# Antibody mutations against the UPF0434 protein GM160_07700

This site on the bacterial UPF0434 protein GM160_07700 posed a mixed chemical problem. Two adjacent arginines sat between acidic residues, near exposed backbone and small hydrophobic patches, so an antibody Fv had to cover nonpolar surface while satisfying the polar groups beside it. All complexes here were modelled, and all outcomes were predicted rather than measured.

Target: MDKKLLDILVCPVTKGPLIYDKSNDELISLSAHLAYPVRDGIPVMLEDEARRLEDEEYQAWRKKHPATTDTRGDAGA

Starting Fv: VH: QITLKESGPTLVKPTQTLTLTCTFSGFLLNKPFLDMSWIRQPPGKALEWLASINENDIKFYNPSLKSRLTVTKDTSKNQVVLTMTNMDPVDTATYYCARMTNRGFDYWGQGTLVTVSS VL: DIQMTQSPSSLSTSVGDRVTITCRASQDIRSALAWYQQKPGKAPKLLIYDASKLQSGVASRFSGSGSGTDFTFTISSLQPEDVATYFCQQYHRAPYTFGQGTKLEIK

Backbone model:
């Protein structure tokens, strides 16, 4: 995957950051709970093509990427 | 006790805008996979999902109706509001609000029948 | 859009009988499938989620199975209170879509 492309891609629904899932060739939007397909190295950044994340899958990605889901750090404890 | 209740007009004329309010209690919209949704059912026909709004205020619409739909929420009042423009007699249906989780729609309101007729 | 095709459209059987309803998705939805019961004039009630998991407070005579595109809903021993219409629904990809329903009656 082109690193420069990953740096500029945003979720078309939220405008927020995406996580690349190399294993499934998908781009994950945690705040929208969506996975966008990557087909032949080309991101398909269309809401109608995205699948809903499963709960276990979402929780696993959230643990790995706490900064993408929590902007307050320790301030709101 | 989790409850959901739809309120709004039961009779609408063609071309008018429908506004429905769902008032809910017994939970907060502050967790992932707690989406509020609107679903309709024409008499004797299948259910049709219309719109959802998630805990991050992210909105999703049925593409076939997206130009006519707006969903908003007011968490201070425990309300979700659906607006549907340019109503037509084919839009006559029972309109439900429902809570969607990672397990489908686990709680539903009783529904409100909206008739579109001149 | 993912079409959900239910079979049969209606079914009439006896108390105590085993009931089987099938649902086919036009595309792979993994296990993101729910089954609902709807009685006349009432909202749907969730029975089964994730294709096979029983919702809390739902009787154990209800069960579901399948993954991918082919799914089955079973009532092991039909009770009089089970007279209703049953729907499958996918939540894998929006728009979330429902089957047309199966009307279940007692002979």
């Amino acid at each position: 995957m082109d690193k420069k492309l990953l740096d500029i891609l945003v979720c078309p629904v939220t405008k927020g950051p995406l996580i690349y899932d190399k294993s499934n060739d998908e781009l994950i939007s945690l705040s929208a709970h969506l996975a966008y397909p990557v087909r032949d190295g080309i991101p398909v950044m269309l809401e109608d093509e995205a699948r809903r994340l499963e709960d276990e899958e979402y929780q696993a990605w959230r643990k790995k990427h706490p900064a993408t889901t929590d902007t307050r750090g320790d301030a709101g404890a | 006790q989790i409850t959901l209740k739809e309120s709004g007009p039961t009779l609408v004329k063609p071309t008018q805008t429908l506004t429905l309010t769902c008032t809910f209690s017994g939970f907060l919209l502050n967790k992932p996979f707690l989406d509020m949704s609107w679903i309709r059912q024409p008499p004797g026909k299948a259910l049709e999902w219309l719109a959802s709004i998630n805990e991050n205020d992210i909105k999703f619409y049925n593409p076939s109706l997206k130009s006519r739909l707006t969903v908003t929420k007011d968490t201070s009042k425990n309300q979700v509001v659906l607006t549907m423009t340019n109503m037509d007699p084919v839009d006559t249906a029972t309109y439900y609000c429902a809570r969607m989780t990672n397990r489908g729609f686990d709680y539903w309101g009783q529904g409100t029948l909206v008739t579109v007729s001149s | 859009d993912i079409q959900m095709t239910q079979s049969p459209s209606s079914l009439s059987t006896s108390v105590g009988d085993r009931v089987t309803i099938t649902c086919r998705a036009s595309q792979d939805i993994r296990s993101a499938l729910a089954w609902y019961q709807q009685k006349p004039g009432k909202a749907p009630k969730l029975l089964i989620y994730d294709a096979s998991k029983l919702q809390s407070g739902v009787a154990s005579r209800f069960s579901g199975s399948g993954s991918g595109t082919d799914f089955t809903f079973t009532i092991s021993s039909l009770q009089p209170e089970d007279v209703a219409t049953y729907f499958c629904q996918q939540y894998h990809r929006a728009p979330y879509t429902f089957g047309q329903g199966t009307k279940l009656e007692i002979k």

H: and L: mark the binder's heavy and light chains, and unprefixed residues belong to the target. Numbering is sequential along each chain, without an antibody scheme. The parent sequence means the best design at the time of each trial.

## Trial 1: L:p.Arg93Thr

The L:p.Arg93Thr variant was expected to bind about as tightly as the parent sequence and was not kept. In CDR-L3, arginine had only grazed Asp48, Glu49 and Ala50. Threonine rested against Asp48 and hydrogen-bonded to the Ala50 backbone, without evident benefit.

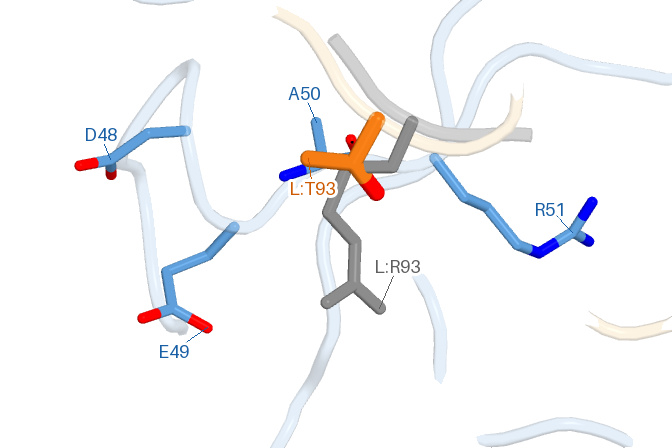
L:p.Arg93Thr, with the old side chain gray, the new one orange, and target Asp48, Glu49, Ala50 and Arg51 blue. Only one of the repeated predictions is pictured each time, with dashes for its possible hydrogen bonds; only those that persist from model to model count as bonds in the text.

## Trial 2: L:p.Tyr96Glu

L:p.Tyr96Glu was predicted to reduce affinity relative to the parent sequence. This CDR-L3 tyrosine had lain against Arg52, and the variant could not be placed reliably. Although glutamate offered an opposite charge, the flat guanidinium group may have been better served by an aromatic ring.

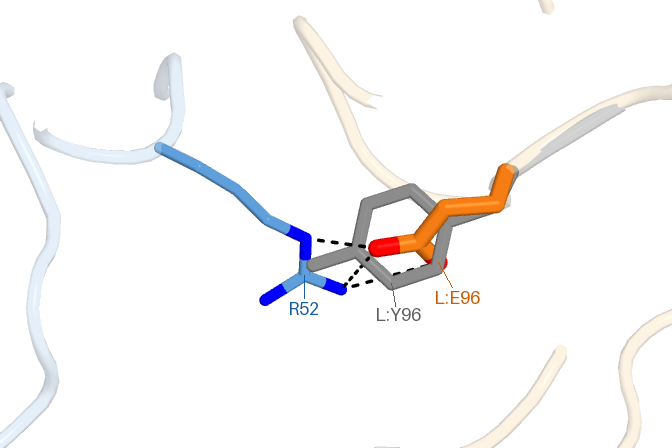
L:p.Tyr96Glu beside target Arg52.

## Trial 3: H:p.Glu55Pro

Once H:p.Glu55Pro was introduced, the modelled interaction weakened sharply. The CDR-H2 glutamate had hydrogen-bonded to His33, and no dependable binding arrangement emerged with proline. Its ring could not supply that bond and may also have distorted the loop.

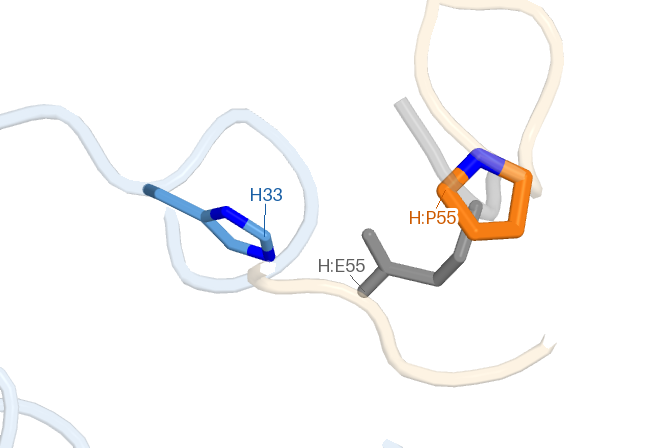
H:p.Glu55Pro laid onto the parent's pose, with target His33.

## Trial 4: L:p.Tyr91Leu

The L:p.Tyr91Leu variant was predicted to bind about as well as the parent sequence, which stayed in place. Either side chain at this CDR-L3 position merely brushed Arg52. The salt bridge from H:Asp35 to Arg52 disappeared at no apparent net cost.

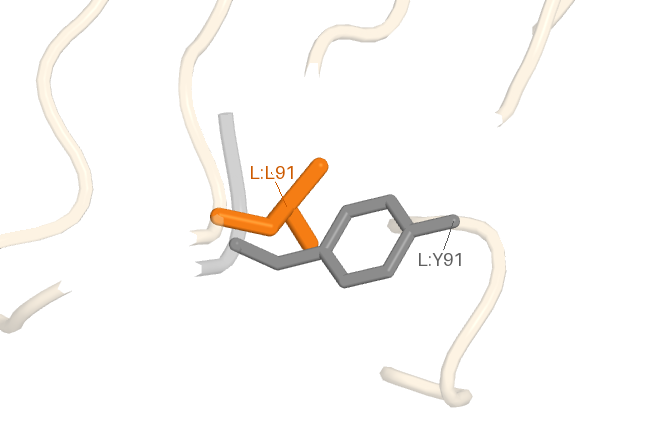
Close-up of L:p.Tyr91Leu.

## Trial 5: L:p.Ala32Arg

For L:p.Ala32Arg, the predicted call was enhanced binding, and the mutation was carried forward. Alanine in CDR-L1 had made no lasting contact, whereas arginine reached the Arg52 backbone with a hydrogen bond. H:Asn102 also gained hydrogen bonds to Arg52 and the Leu53 backbone. Together these apparently outweighed placing another positive charge near Arg52.

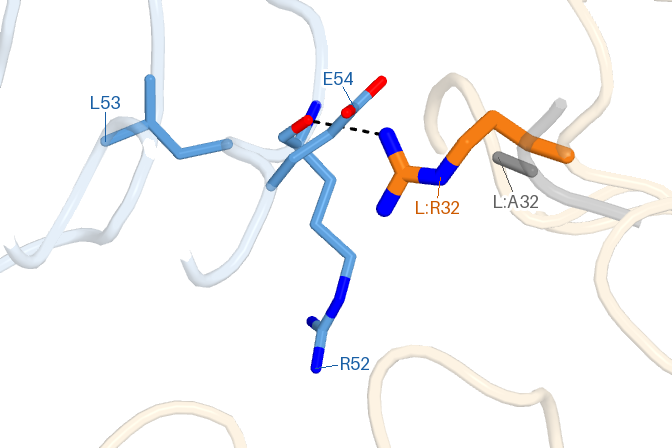
L:p.Ala32Arg with target Arg52, Leu53 and Glu54.

## Trial 6: H:p.Asn54Pro

The H:p.Asn54Pro variant was expected to bind far more weakly than the new parent sequence. Asparagine had tied CDR-H2 to the Ser31 backbone through a hydrogen bond, and the variant's placement was uncertain. Losing that bond, constraining the loop, or both could have been responsible.

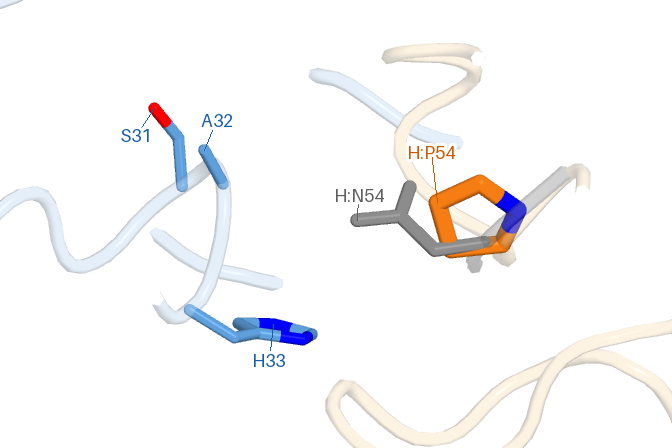
H:p.Asn54Pro laid onto the parent's pose, with target Ser31, Ala32 and His33.

## Trial 7: L:p.His92Leu

L:p.His92Leu was predicted to enhance affinity and joined the parent sequence. Both residues at this CDR-L3 position leaned on Arg51 and shared a backbone-to-backbone hydrogen bond with Arg52, while a salt bridge from L:Arg30 to Glu54 was lost. Leucine may have suited the aliphatic stem of Arg51, but the contacts did not explain the gain.

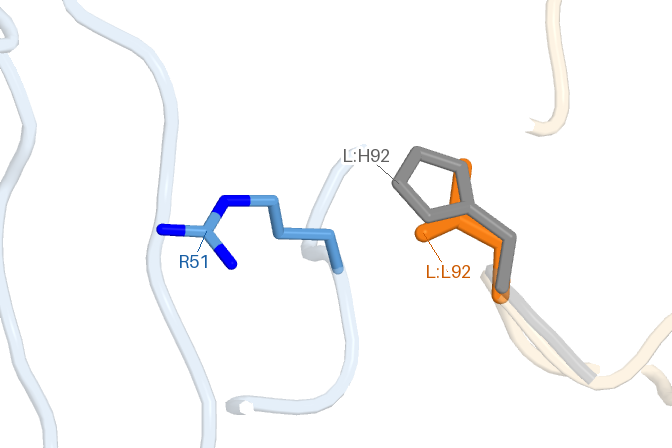
L:p.His92Leu beside target Arg51.

## Trial 8: L:p.Ala94Phe

With L:p.Ala94Phe introduced, the computed interaction strengthened, and the mutation was kept. Alanine had scarcely reached Asp48, but phenylalanine extended from CDR-L3 onto Leu34 and Arg52, plausibly burying more nonpolar surface.

The surroundings adjusted too. The L:Tyr91 backbone gained a hydrogen bond to Arg52, L:Arg93 traded packing against Glu49 for a bond to its backbone, and H:Asn56 settled against Ser31. H:Phe33 and H:Met100 stopped packing against Arg52.

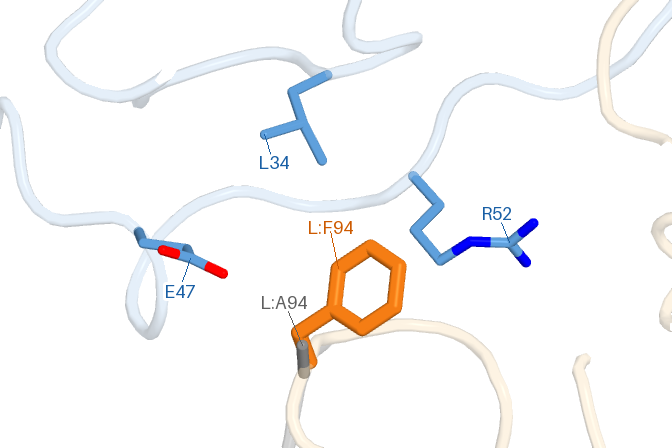
L:p.Ala94Phe with target Leu34, Glu47 and Arg52.

## Trial 9: H:p.Phe33Val

The H:p.Phe33Val variant was predicted to bind less avidly than the parent sequence. The CDR-H1 ring had touched His33, Leu53, Glu54, Asp55 and Tyr58, while valine, probably too short, held no stable contact. The binder shifted, separating H:Pro32 from Tyr58. H:Asn102 gained packing against Asp55 but lost its bonds to Arg52 and Leu53.

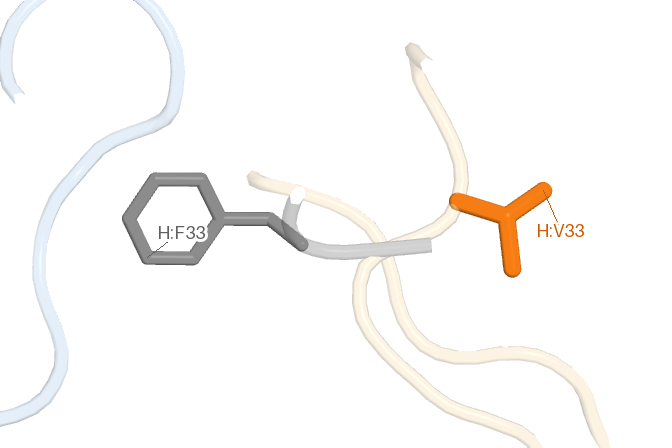
H:p.Phe33Val, with the parent binder laid onto the variant's pose.

## Trial 10: H:p.Ile58Lys

For H:p.Ile58Lys, the prediction was greatly reduced binding. Isoleucine in CDR-H2 had nestled against Thr14 and Ala32, and the lysine variant found no convincing fit. Those small, uncharged neighbours probably offered little compensation for stripping water from a charged amine.

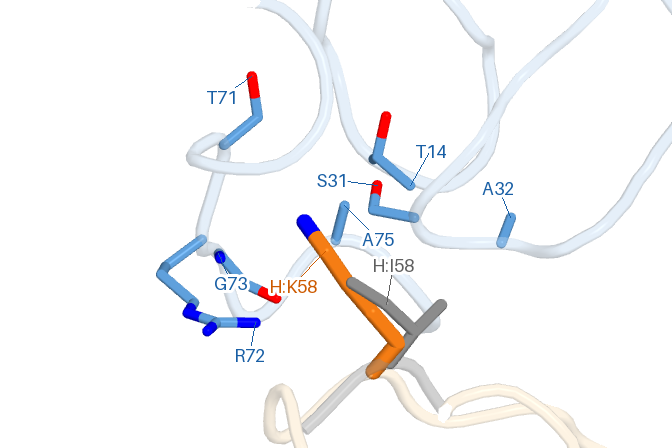
H:p.Ile58Lys laid onto the parent's pose, with target residues including Thr14, Ser31, Ala32 and Arg72.

## Trial 11: H:p.Asn56Ala

The H:p.Asn56Ala variant was expected to bind more weakly than the parent sequence. Asparagine had packed against Ser31 and hydrogen-bonded to its backbone, whereas alanine only skimmed Arg72. The bonds from H:Asn54 to Ser31 and H:Glu55 to His33 also vanished, as did H:Ile58 packing against Ala32, suggesting that these CDR-H2 contacts supported one another.

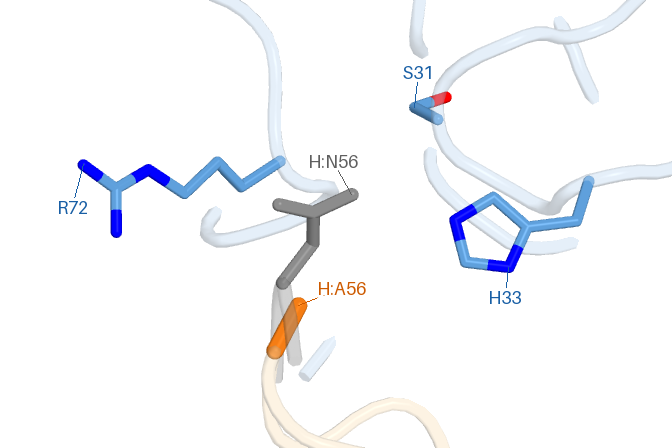
H:p.Asn56Ala with target Ser31, His33 and Arg72.

## Trial 12: H:p.Asp57Glu

H:p.Asp57Glu was predicted to roughly preserve affinity and was not adopted. Neither acid engaged the target steadily from this CDR-H2 position, so an extra methylene presumably changed little.

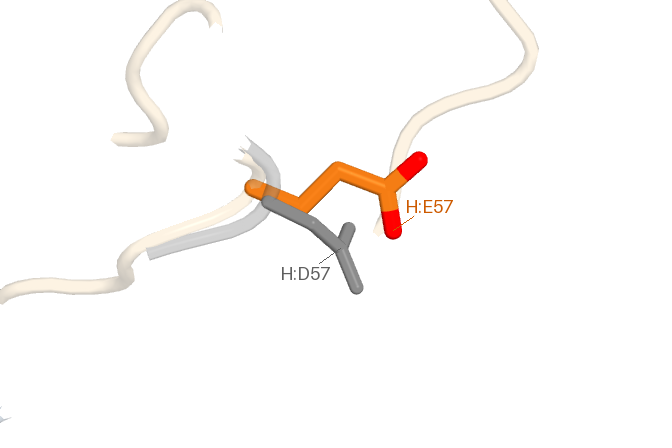
Close-up of H:p.Asp57Glu.

## Trial 13: L:p.Arg93Glu

Once L:p.Arg93Glu was introduced, the modelled interaction weakened greatly. Arginine by then hydrogen-bonded to the backbones of Glu49 and Ala50, and the variant yielded no trustworthy complex. Since threonine had been tolerated, albeit in an earlier parent sequence, repulsion from Asp48 and Glu49 seemed likelier than a strict need for arginine.

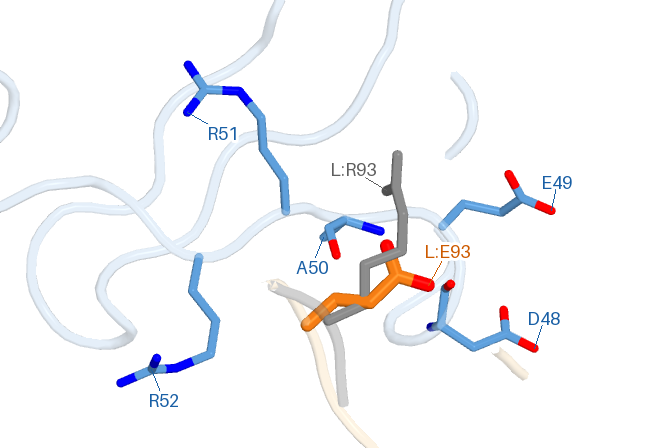
L:p.Arg93Glu laid onto the parent's pose, with target Asp48 through Arg52.

## Trial 14: H:p.Phe60Ile

The H:p.Phe60Ile variant was predicted to bind far less avidly than the parent sequence. The CDR-H2 phenylalanine had covered Val13 and Ala32, but isoleucine met Glu47 instead as the binder moved. Despite some new contacts, including H:Ile58 against Val13, H:Asn54 and H:Glu55 lost their hydrogen bonds and H:Pro32 left Tyr58. Hydrophobicity without the ring's shape was apparently insufficient.

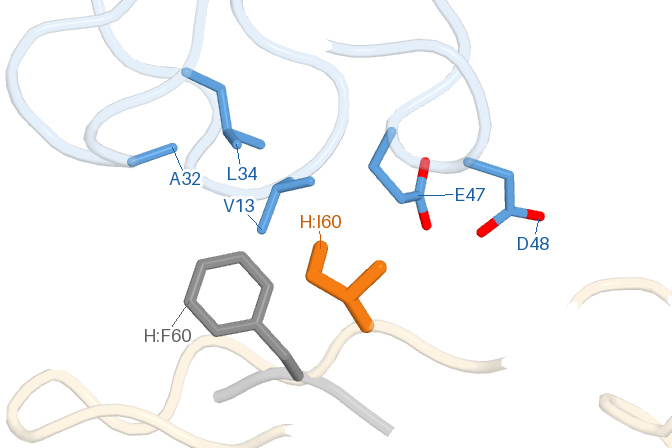
H:p.Phe60Ile with target Val13, Ala32, Leu34, Glu47 and Asp48.

## Trial 15: H:p.Asp57Pro

For H:p.Asp57Pro, the predicted call was much weaker binding. Neither residue made a persistent target contact, yet the binder repositioned. H:Phe33 lost packing against Leu53 and Asp55, and H:Pro32 against Tyr58, while new contacts formed with Arg52 and Glu54. Given that glutamate had been tolerated, proline probably acted by reshaping the loop.

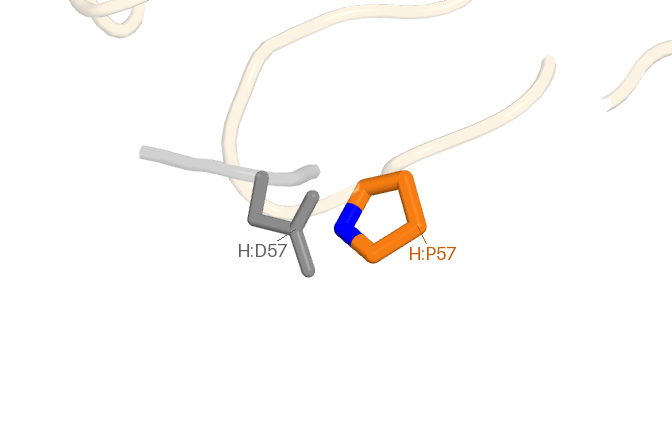
Close-up of H:p.Asp57Pro.

## Trial 16: H:p.Glu55Asp

The H:p.Glu55Asp variant was expected to bind far more weakly than the parent sequence. Glutamate had both packed against His33 and hydrogen-bonded to it, while aspartate hardly reached it. H:Asn54 also lost its Ser31 bond, and H:Phe33 withdrew from Leu53 and Tyr58. Alongside the proline result, this suggested that reaching His33 mattered and that charge alone was insufficient.

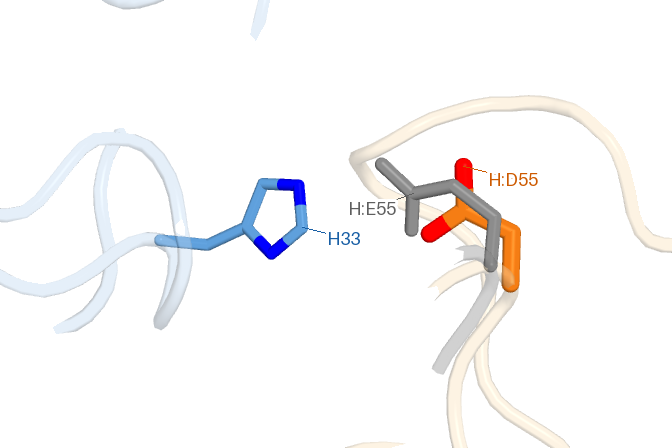
H:p.Glu55Asp beside target His33.

## The design with L:p.Ala32Arg, L:p.His92Leu and L:p.Ala94Phe

The best design overall carried these three mutations. It was predicted to bind far better than the starting Fv, and its interface was modelled with confidence.

Final Fv: VH: QITLKESGPTLVKPTQTLTLTCTFSGFLLNKPFLDMSWIRQPPGKALEWLASINENDIKFYNPSLKSRLTVTKDTSKNQVVLTMTNMDPVDTATYYCARMTNRGFDYWGQGTLVTVSS VL: DIQMTQSPSSLSTSVGDRVTITCRASQDIRSRLAWYQQKPGKAPKLLIYDASKLQSGVASRFSGSGSGTDFTFTISSLQPEDVATYFCQQYLRFPYTFGQGTKLEIK

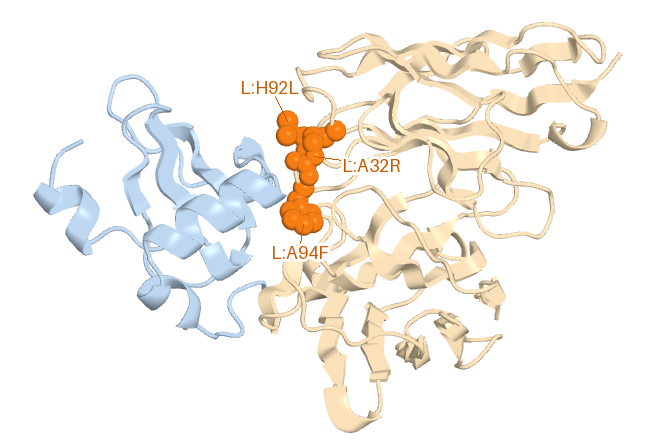
The whole final complex, with the target pale blue, the binder pale orange, and side chains differing from the start as orange spheres.

## What this target wanted from a binder

On the light chain, the predictions favored surrounding Arg51 and Arg52 with packing surface and backbone hydrogen bonds. That meant a long hydrogen-bond donor in L:Arg32, an aliphatic side chain in L:Leu92, and aromatic rings in L:Phe94 and L:Tyr96.

On the heavy chain, they favored keeping the rings of H:Phe33 and H:Phe60, the nonpolar H:Ile58, and the polar trio of H:Asn54, H:Glu55 and H:Asn56 facing Ser31 and His33. H:Asn102 added further hydrogen bonds but was never varied.

They argued against glutamate in place of L:Arg93 or L:Tyr96, lysine in place of H:Ile58, smaller side chains at the heavy-chain contacts tested, and proline at any of the three CDR-H2 positions tried, including one with no steady target contact.